Shaping a minibinder against an HrcA C-terminal domain

A tryptophan on one of the target's helices sits in the middle of this site, with greasy side chains along one flank and charged ones along another. The target is a protein from the Parcubacteria group containing the C-terminal domain of HrcA, a heat-inducible transcription repressor. The binder is a helical protein of 75 residues.

Target sequence: MLTQRQQTILNILVHEYIKVAEPVSSQLLAEQYDFGIHRAMIRREMRELASQGYLSQPHTSAGKVPTDKGYRFVVDAIMREKTNQSYAAEMWEAIQQEYRATKTLKTLHFLTRSVAEASSAFALGYLKSEQMAWREGWEEILREPELKDPDCVNRFIKILDKIEDGLAEMKTPATIQVYIGEENPFVKADDFSTLIVGFRPAGEQKGVLAIIGPKRMPYERNIKLMASLSCFINSLQ

Starting binder: SWILILIRHALSRIKNQEDPDFREYLIDSYSRAFGKYFEETNPEIGEILKELMKKLKKGEITADEVLEILEKLIQ

Predicted starting complex, target first:
Amino acid sequence: MLTQRQQTILNILVHEYIKVAEPVSSQLLAEQYDFGIHRAMIRREMRELASQGYLSQPHTSAGKVPTDKGYRFVVDAIMREKTNQSYAAEMWEAIQQEYRATKTLKTLHFLTRSVAEASSAFALGYLKSEQMAWREGWEEILREPELKDPDCVNRFIKILDKIEDGLAEMKTPATIQVYIGEENPFVKADDFSTLIVGFRPAGEQKGVLAIIGPKRMPYERNIKLMASLSCFINSLQ
Amino acid sequence: SWILILIRHALSRIKNQEDPDFREYLIDSYSRAFGKYFEETNPEIGEILKELMKKLKKGEITADEVLEILEKLIQ
């Protein structure tokens, strides 16, 4: 069981790592935040977090980075927060206009692309009744260093294929699902996290929307986005 | 190069898509994505890609022919 201070340090360390993508030192934390303790105590709390499996150290003299368990702790805390303000009103308004105009598969395409843009991640939209999938966000994911080399690109394409197969077979989830790295039930996706929501855009039609991005994705923003999507789609009925 | 791997994947999906409306969606989606990439890295290749994808959409050129041309331009 983590102490309150340990939880605060872990949350802040994860946020810093997501922002900068560099191992986080006790010095950086002490300089930028006030935990009510000296730097030496922050360093000790970070070592305790690492011993409990929430953090790891890439090299002996480096700062610390989150593990999958560290990310899971932060994600679970975000998921427990009710009433997230999601403003994305301009995006939802545009999707609503598309839905009124066509009420067709074109709306799912527009939704998938809009989510990819808003999340800065790759998005998969799957409509079960049509057995059709949209893949959007190549321009977003191409900025990620995880795709800067041919072996990583081939592996990413394979991961997408396996996730798409999984979306086709899974039951439409009632709540947002978050899979971090090795938690992925469809494929070994060590470097990526997947967020999944279910939706019903036209009554009995069932769909699933997923985003796939690096494990250091901005979970708070992306979870709020995907949760607001679920609420928005339910309002279109 | 790694961008060619993505281009080969995209053109293979287009080639294998039997539904003309969904094939058009794939062409439009990939044309947009690769166009944005080359806009920053090589605008001349970006313009050529845009024209090749238009011809592909019209059926004036095959996916294999598009790939052949792009492979020569990008290495």

Every structure and every change in binding here is a computational prediction, unconfirmed by measurement. The binder's first two helices meet the target around that tryptophan, Trp138. Each trial applies one or more swaps to the reference, the best design so far, beginning with the starting binder.

1. Under Ile14→Val, predicted affinity for the target holds steady. Neither side chain at this position on the binder's first helix keeps a lasting contact with the target, so removing one carbon probably has little to disturb. The starting design remains the reference.

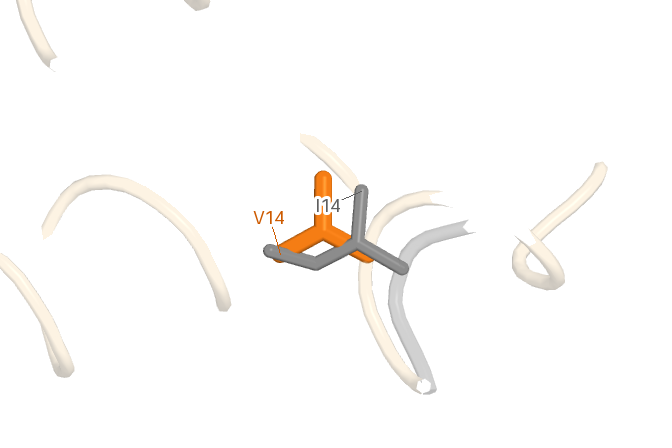
Ile14→Val, with no target residue near enough to draw; close-ups show the old side chain in gray, the new in orange and target residues in blue. These views use one predicted model apiece and draw its polar contacts as dashes; only those that persist from model to model count as bonds in the text.

2. All told, the Arg13→Lys variant is predicted to bind no differently. Binder Arg13, in the first helix, lies against target Arg135 despite their shared positive charge. Lysine keeps the charge pairing but loses the packing, and binder Tyr25 drops its hydrogen bond to the Arg135 backbone. Neither loss shows in the outcome, and arginine stays.

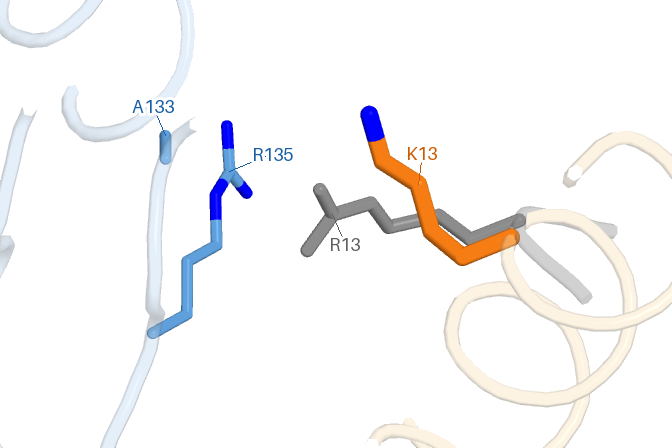
Arg13→Lys with target Ala133 and Arg135.

3. His9→Phe + Tyr25→Glu comes out as probably far looser than the reference. Binder His9, in the first helix, rests on target Trp138 and Ile157. Tyr25, in the second, lies against target His109 and Trp134 and hydrogen-bonds to Glu136 and the Arg135 backbone. The variant cannot be reliably placed on the target. Trading a ring for a negative charge beside Glu136 is a plausible cause, but the swaps cannot be separated, and both are dropped.

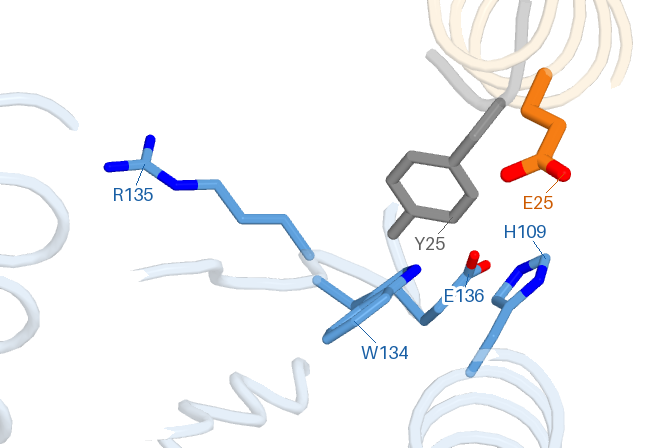
Tyr25→Glu with target His109, Trp134, Arg135 and Glu136.

4. Following Ser29→Ile + Tyr37→Phe, predicted affinity decreases. Both are in the binder's second helix. Ser29 only grazes target Arg135 and Glu136, and the bulkier isoleucine adds just a brush with Trp138. Phe37 has a lighter hold on target Leu142 than tyrosine, and binder Leu6 loses that leucine too. Thinner coverage of Leu142 may outweigh gains at target Leu147 and Glu164. Neither swap is kept.

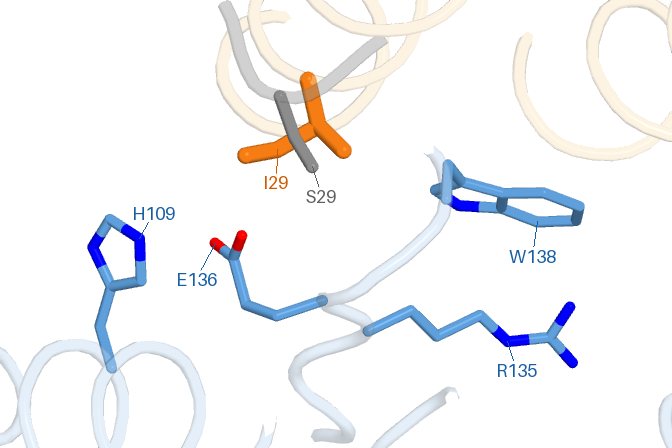
Ser29→Ile with target His109, Arg135, Glu136 and Trp138.

5. Under Tyr25→His + Lys36→Glu, predicted binding is far worse, and the binder finds no dependable position on the target. Histidine keeps a ring at binder position 25 but may be too short to reproduce tyrosine's hydrogen bonds. Lys36, further along the second helix, rests on target Glu139, which could repel a glutamate. Either swap might be responsible, and the reference is unchanged.

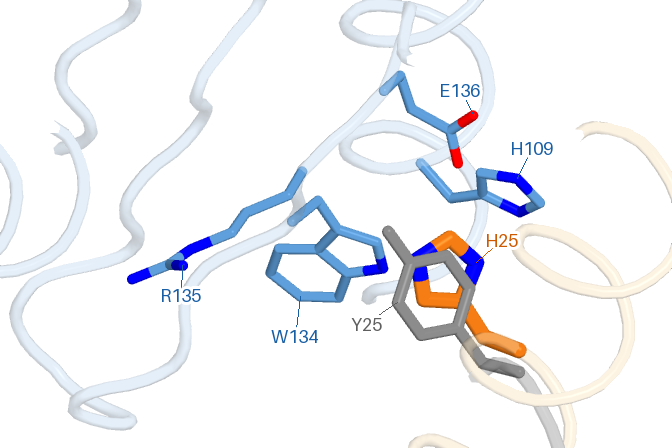
Tyr25→His with target His109, Trp134, Arg135 and Glu136.

6. The Glu18→Thr + Leu26→Glu variant's engagement with the target likely intensifies. Binder position 18 is in a loop and 26 is in the second helix, and neither holds a steady target contact before or after. Elsewhere, binder His9 gains a hydrogen bond to target Arg135, and Arg13 a salt bridge with target Glu164. The effect may therefore be indirect, through how the helices sit. This variant becomes the reference.

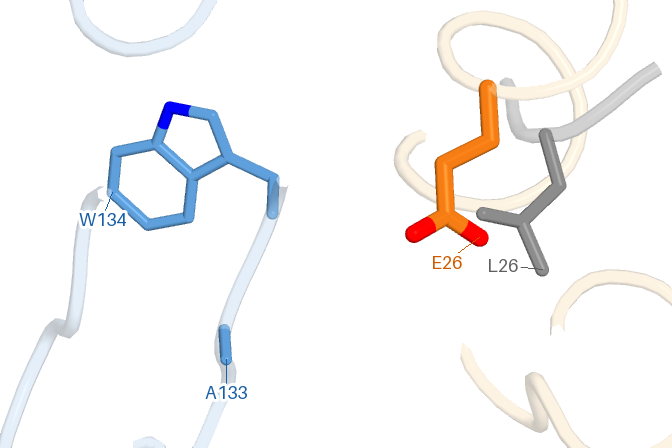
Leu26→Glu with target Ala133 and Trp134.

7. Under Phe22→Met, modelled affinity stays level. Binder Phe22, early in the second helix, covers Met132 and Trp134 on a target strand, and methionine covers the same pair. The patch seems to accept a flexible greasy chain as readily as a ring. Phenylalanine stays.

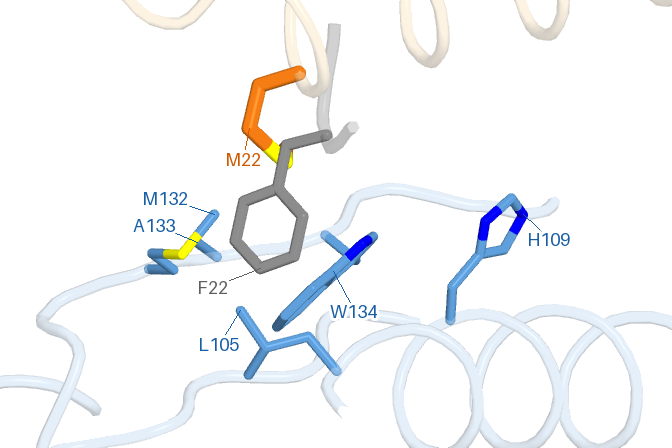
Phe22→Met with target Leu105, His109, Met132, Ala133 and Trp134.

8. All told, Ser29→Gly + Phe34→Lys is predicted to bind far more weakly. In the current reference, binder Ser29 hydrogen-bonds to target Glu136 and Phe34 leans on Leu142; the variant has no trustworthy placement. Glycine removes the hydroxyl and can loosen a helix, while lysine brings charge to a greasy contact. Either could do the damage, and both are discarded.

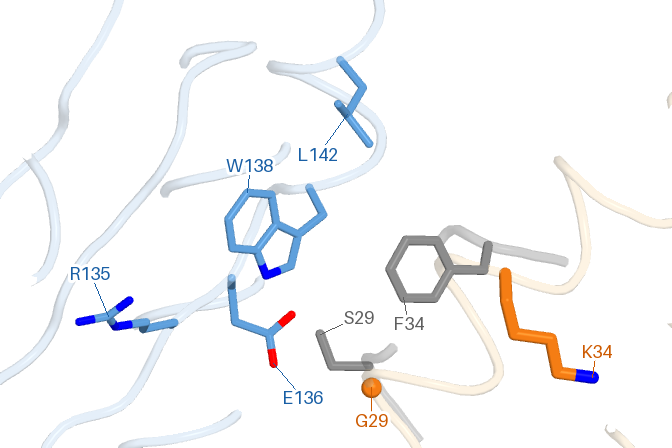
Ser29→Gly + Phe34→Lys with target Arg135, Glu136, Trp138 and Leu142.

9. Trp2→His is probably indistinguishable from the reference in binding. At the start of the binder's first helix, tryptophan spreads over target Leu142, Lys148, Asp149, Pro150 and Val153. The smaller histidine retains only Lys148 and Pro150. The contacts do not explain why so much can go at no apparent cost. Trp2 is retained.

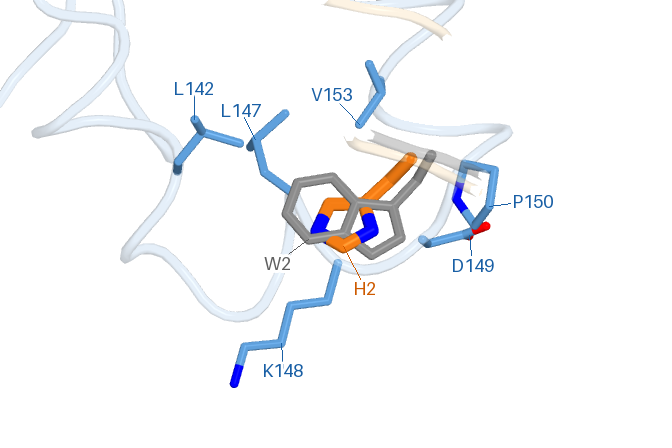
Trp2→His with target Leu142, Leu147, Lys148, Asp149, Pro150 and Val153.

10. With Ala10→Val + Leu49→Phe, computed affinity increases. Alanine in the binder's first helix makes no lasting target contact, whereas valine reaches the ring of target Trp138. Position 49, in the third helix, stays off the interface. Binder Asp21 and Tyr37 also pick up target Lys106 and Leu142, while Leu6 loses Leu142 and Arg32 its salt bridge with Glu136. Extra hydrophobic cover for Trp138 is an appealing explanation, but valine is not tested alone. Both swaps enter the reference.

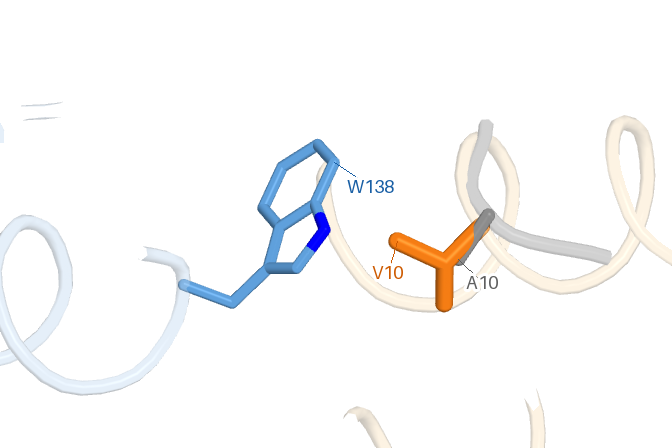
Ala10→Val with target Trp138.

11. Under Ile5→Val + Ala33→Pro, predicted binding is unaffected. Valine in the binder's first helix still meets target Pro150, Val153 and Asn154, and proline in the second still meets Trp138 and Glu139. Proline usually strains a helix, and nearby binder Ser29 and Lys36 do lose contacts, but Phe34 gains one with Trp138, perhaps compensating. The pair is not carried forward.

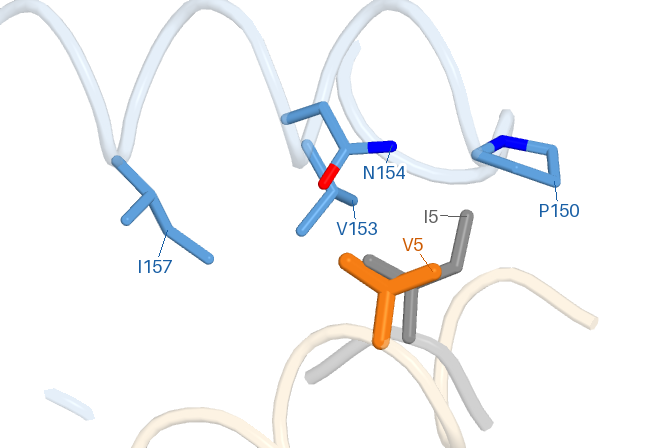
Ile5→Val with target Pro150, Val153, Asn154 and Ile157.

12. The Asp21→Glu variant's engagement with the target likely remains steady. Binder Asp21, near the start of the second helix, sits against target Lys106. The longer glutamate keeps the negative charge yet only skims the lysine, and binder His9 slips off Trp138. Aspartate stays.

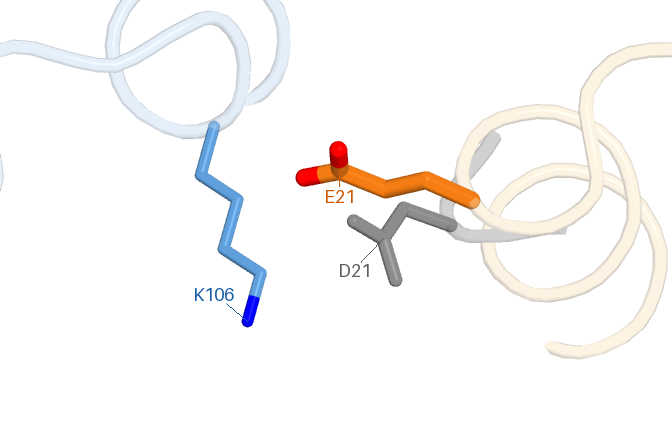
Asp21→Glu with target Lys106.

13. Under Asp21→Gln, expected affinity holds steady. Glutamine also just brushes target Lys106, and it removes the binder's charge at this spot. Together with the previous trial, this suggests that neither close contact nor charge pairing with Lys106 contributes much. The reference stands.

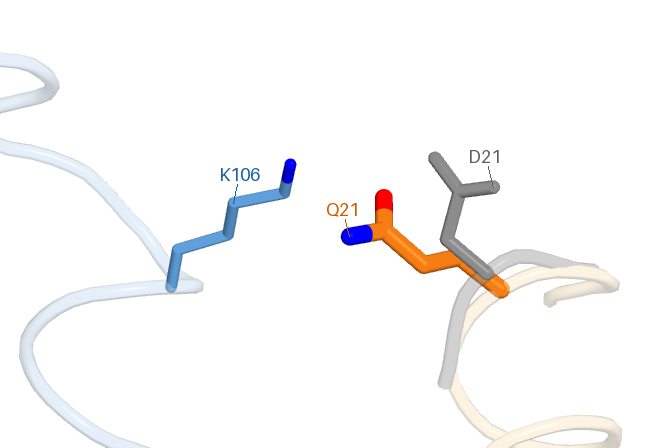
Asp21→Gln with target Lys106.

14. All told, the Arg32→Glu + Tyr37→Leu variant is predicted to bind far more weakly. Binder position 32, in the second helix, exchanges one like-charge neighbor for another: arginine is near target Arg113, glutamate near target Glu139. Leu37 scarcely reaches target Leu142, where the tyrosine ring sat firmly, although binder Leu6 regains that contact. Repulsion and the lost ring could both contribute. Neither swap is kept.

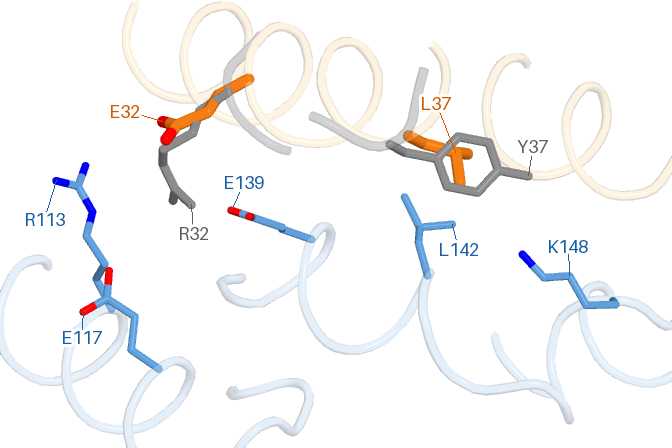
Arg32→Glu + Tyr37→Leu with target Arg113, Glu117, Glu139, Leu142 and Lys148.

15. Lys36→Leu probably binds about as tightly as the reference. Binder Lys36 lies against target Glu139 and forms a salt bridge with it, but is also close to the positive Arg143. Leucine gives up both attraction and repulsion, which may roughly cancel, and only grazes Glu139. Lysine stays.

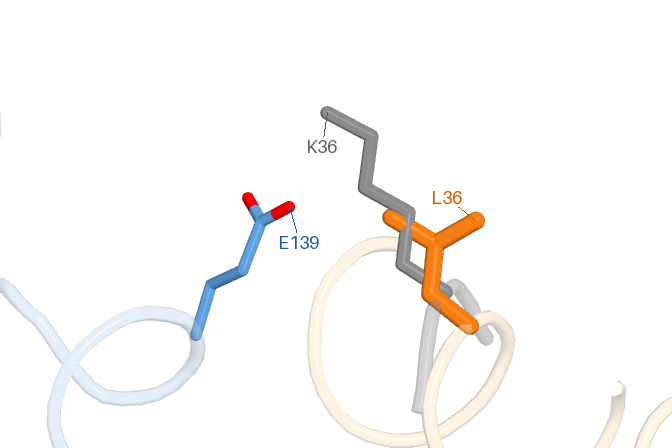
Lys36→Leu with target Glu139.

16. Following Val10→Ile + Arg32→Gln, predicted affinity is maintained. Binder Ile10 rests on target Trp138 as valine does. Gln32 removes the like-charge pairing with target Arg113 and makes no steady contact of its own. Position 32 thus appears not to need a positive charge, which points to the added acid or the loss of Tyr37 in trial 14. The reference is unchanged.

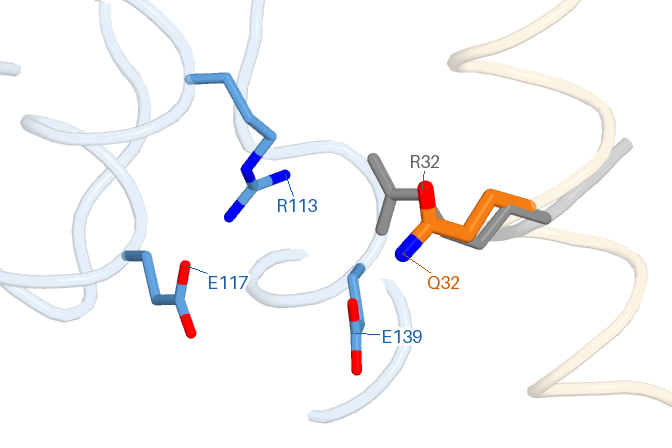
Arg32→Gln with target Arg113, Glu117 and Glu139.

17. Under Ser1→Met + Phe34→Met, predicted binding is worse. At the binder's tip, methionine loses serine's faint touch on target Pro150. In the second helix, Met34 makes only glancing contact with target Leu142, which phenylalanine covered. Binder Leu6 trades target Val153 for Trp138 and Leu142. The missing ring is a reasonable suspect, though not isolated, and both swaps are dropped.

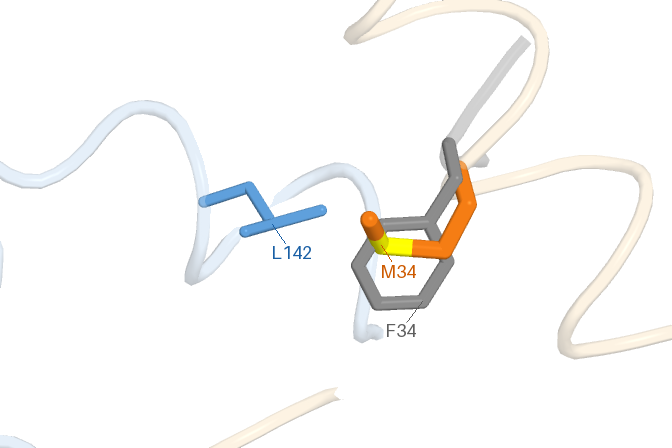
Phe34→Met with target Leu142.

18. The His9→Tyr variant's engagement with the target likely intensifies. Like histidine, binder Tyr9 hydrogen-bonds to target Arg135 and lies against Trp138 and Ile157. It also reaches Leu160 and hydrogen-bonds to Asp161. A longer ring with a polar tip seems well matched to a greasy patch with a charged rim. Binder Tyr25 regains its hold on Trp134 and the Arg135 backbone, while Arg13 loses its salt bridge with Glu164. The swap is kept.

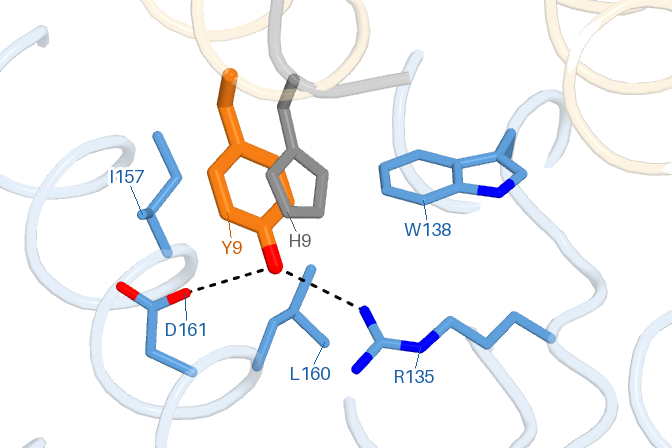
His9→Tyr with target Arg135, Trp138, Ile157, Leu160 and Asp161.

The design from trial 18 is the overall best, predicted to bind far better than the start and with a confidently modelled interface. It carries His9→Tyr + Ala10→Val + Glu18→Thr + Leu26→Glu + Leu49→Phe.

Final binder: SWILILIRYVLSRIKNQTDPDFREYEIDSYSRAFGKYFEETNPEIGEIFKELMKKLKKGEITADEVLEILEKLIQ

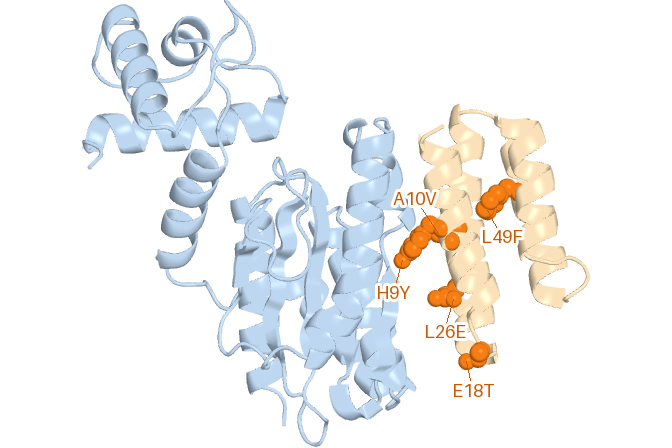
The final complex, with the target in pale blue, the binder in pale orange and side chains that differ from the start as orange spheres.

The predictions favor a binder that surrounds target Trp138 with nonpolar surface, here from binder Tyr9, Val10, Tyr30 and Ala33. Tyrosine at position 9 has the clearest support, as the only gain from a lone swap, and valine or isoleucine suits position 10. The predictions also favor keeping Tyr25 against the target's strand and aromatic rings at 34 and 37 against target Leu142, though that evidence comes from paired swaps.

Binder position 22 takes either phenylalanine or methionine, positions 2, 13, 14 and 21 tolerate the replacements tried, and 32 and 36 can go uncharged. The changes to avoid are those that accompany predicted losses: acids at 32 or 36 near target Glu139, glycine or isoleucine in place of Ser29, and giving up Tyr25, Phe34 or Tyr37.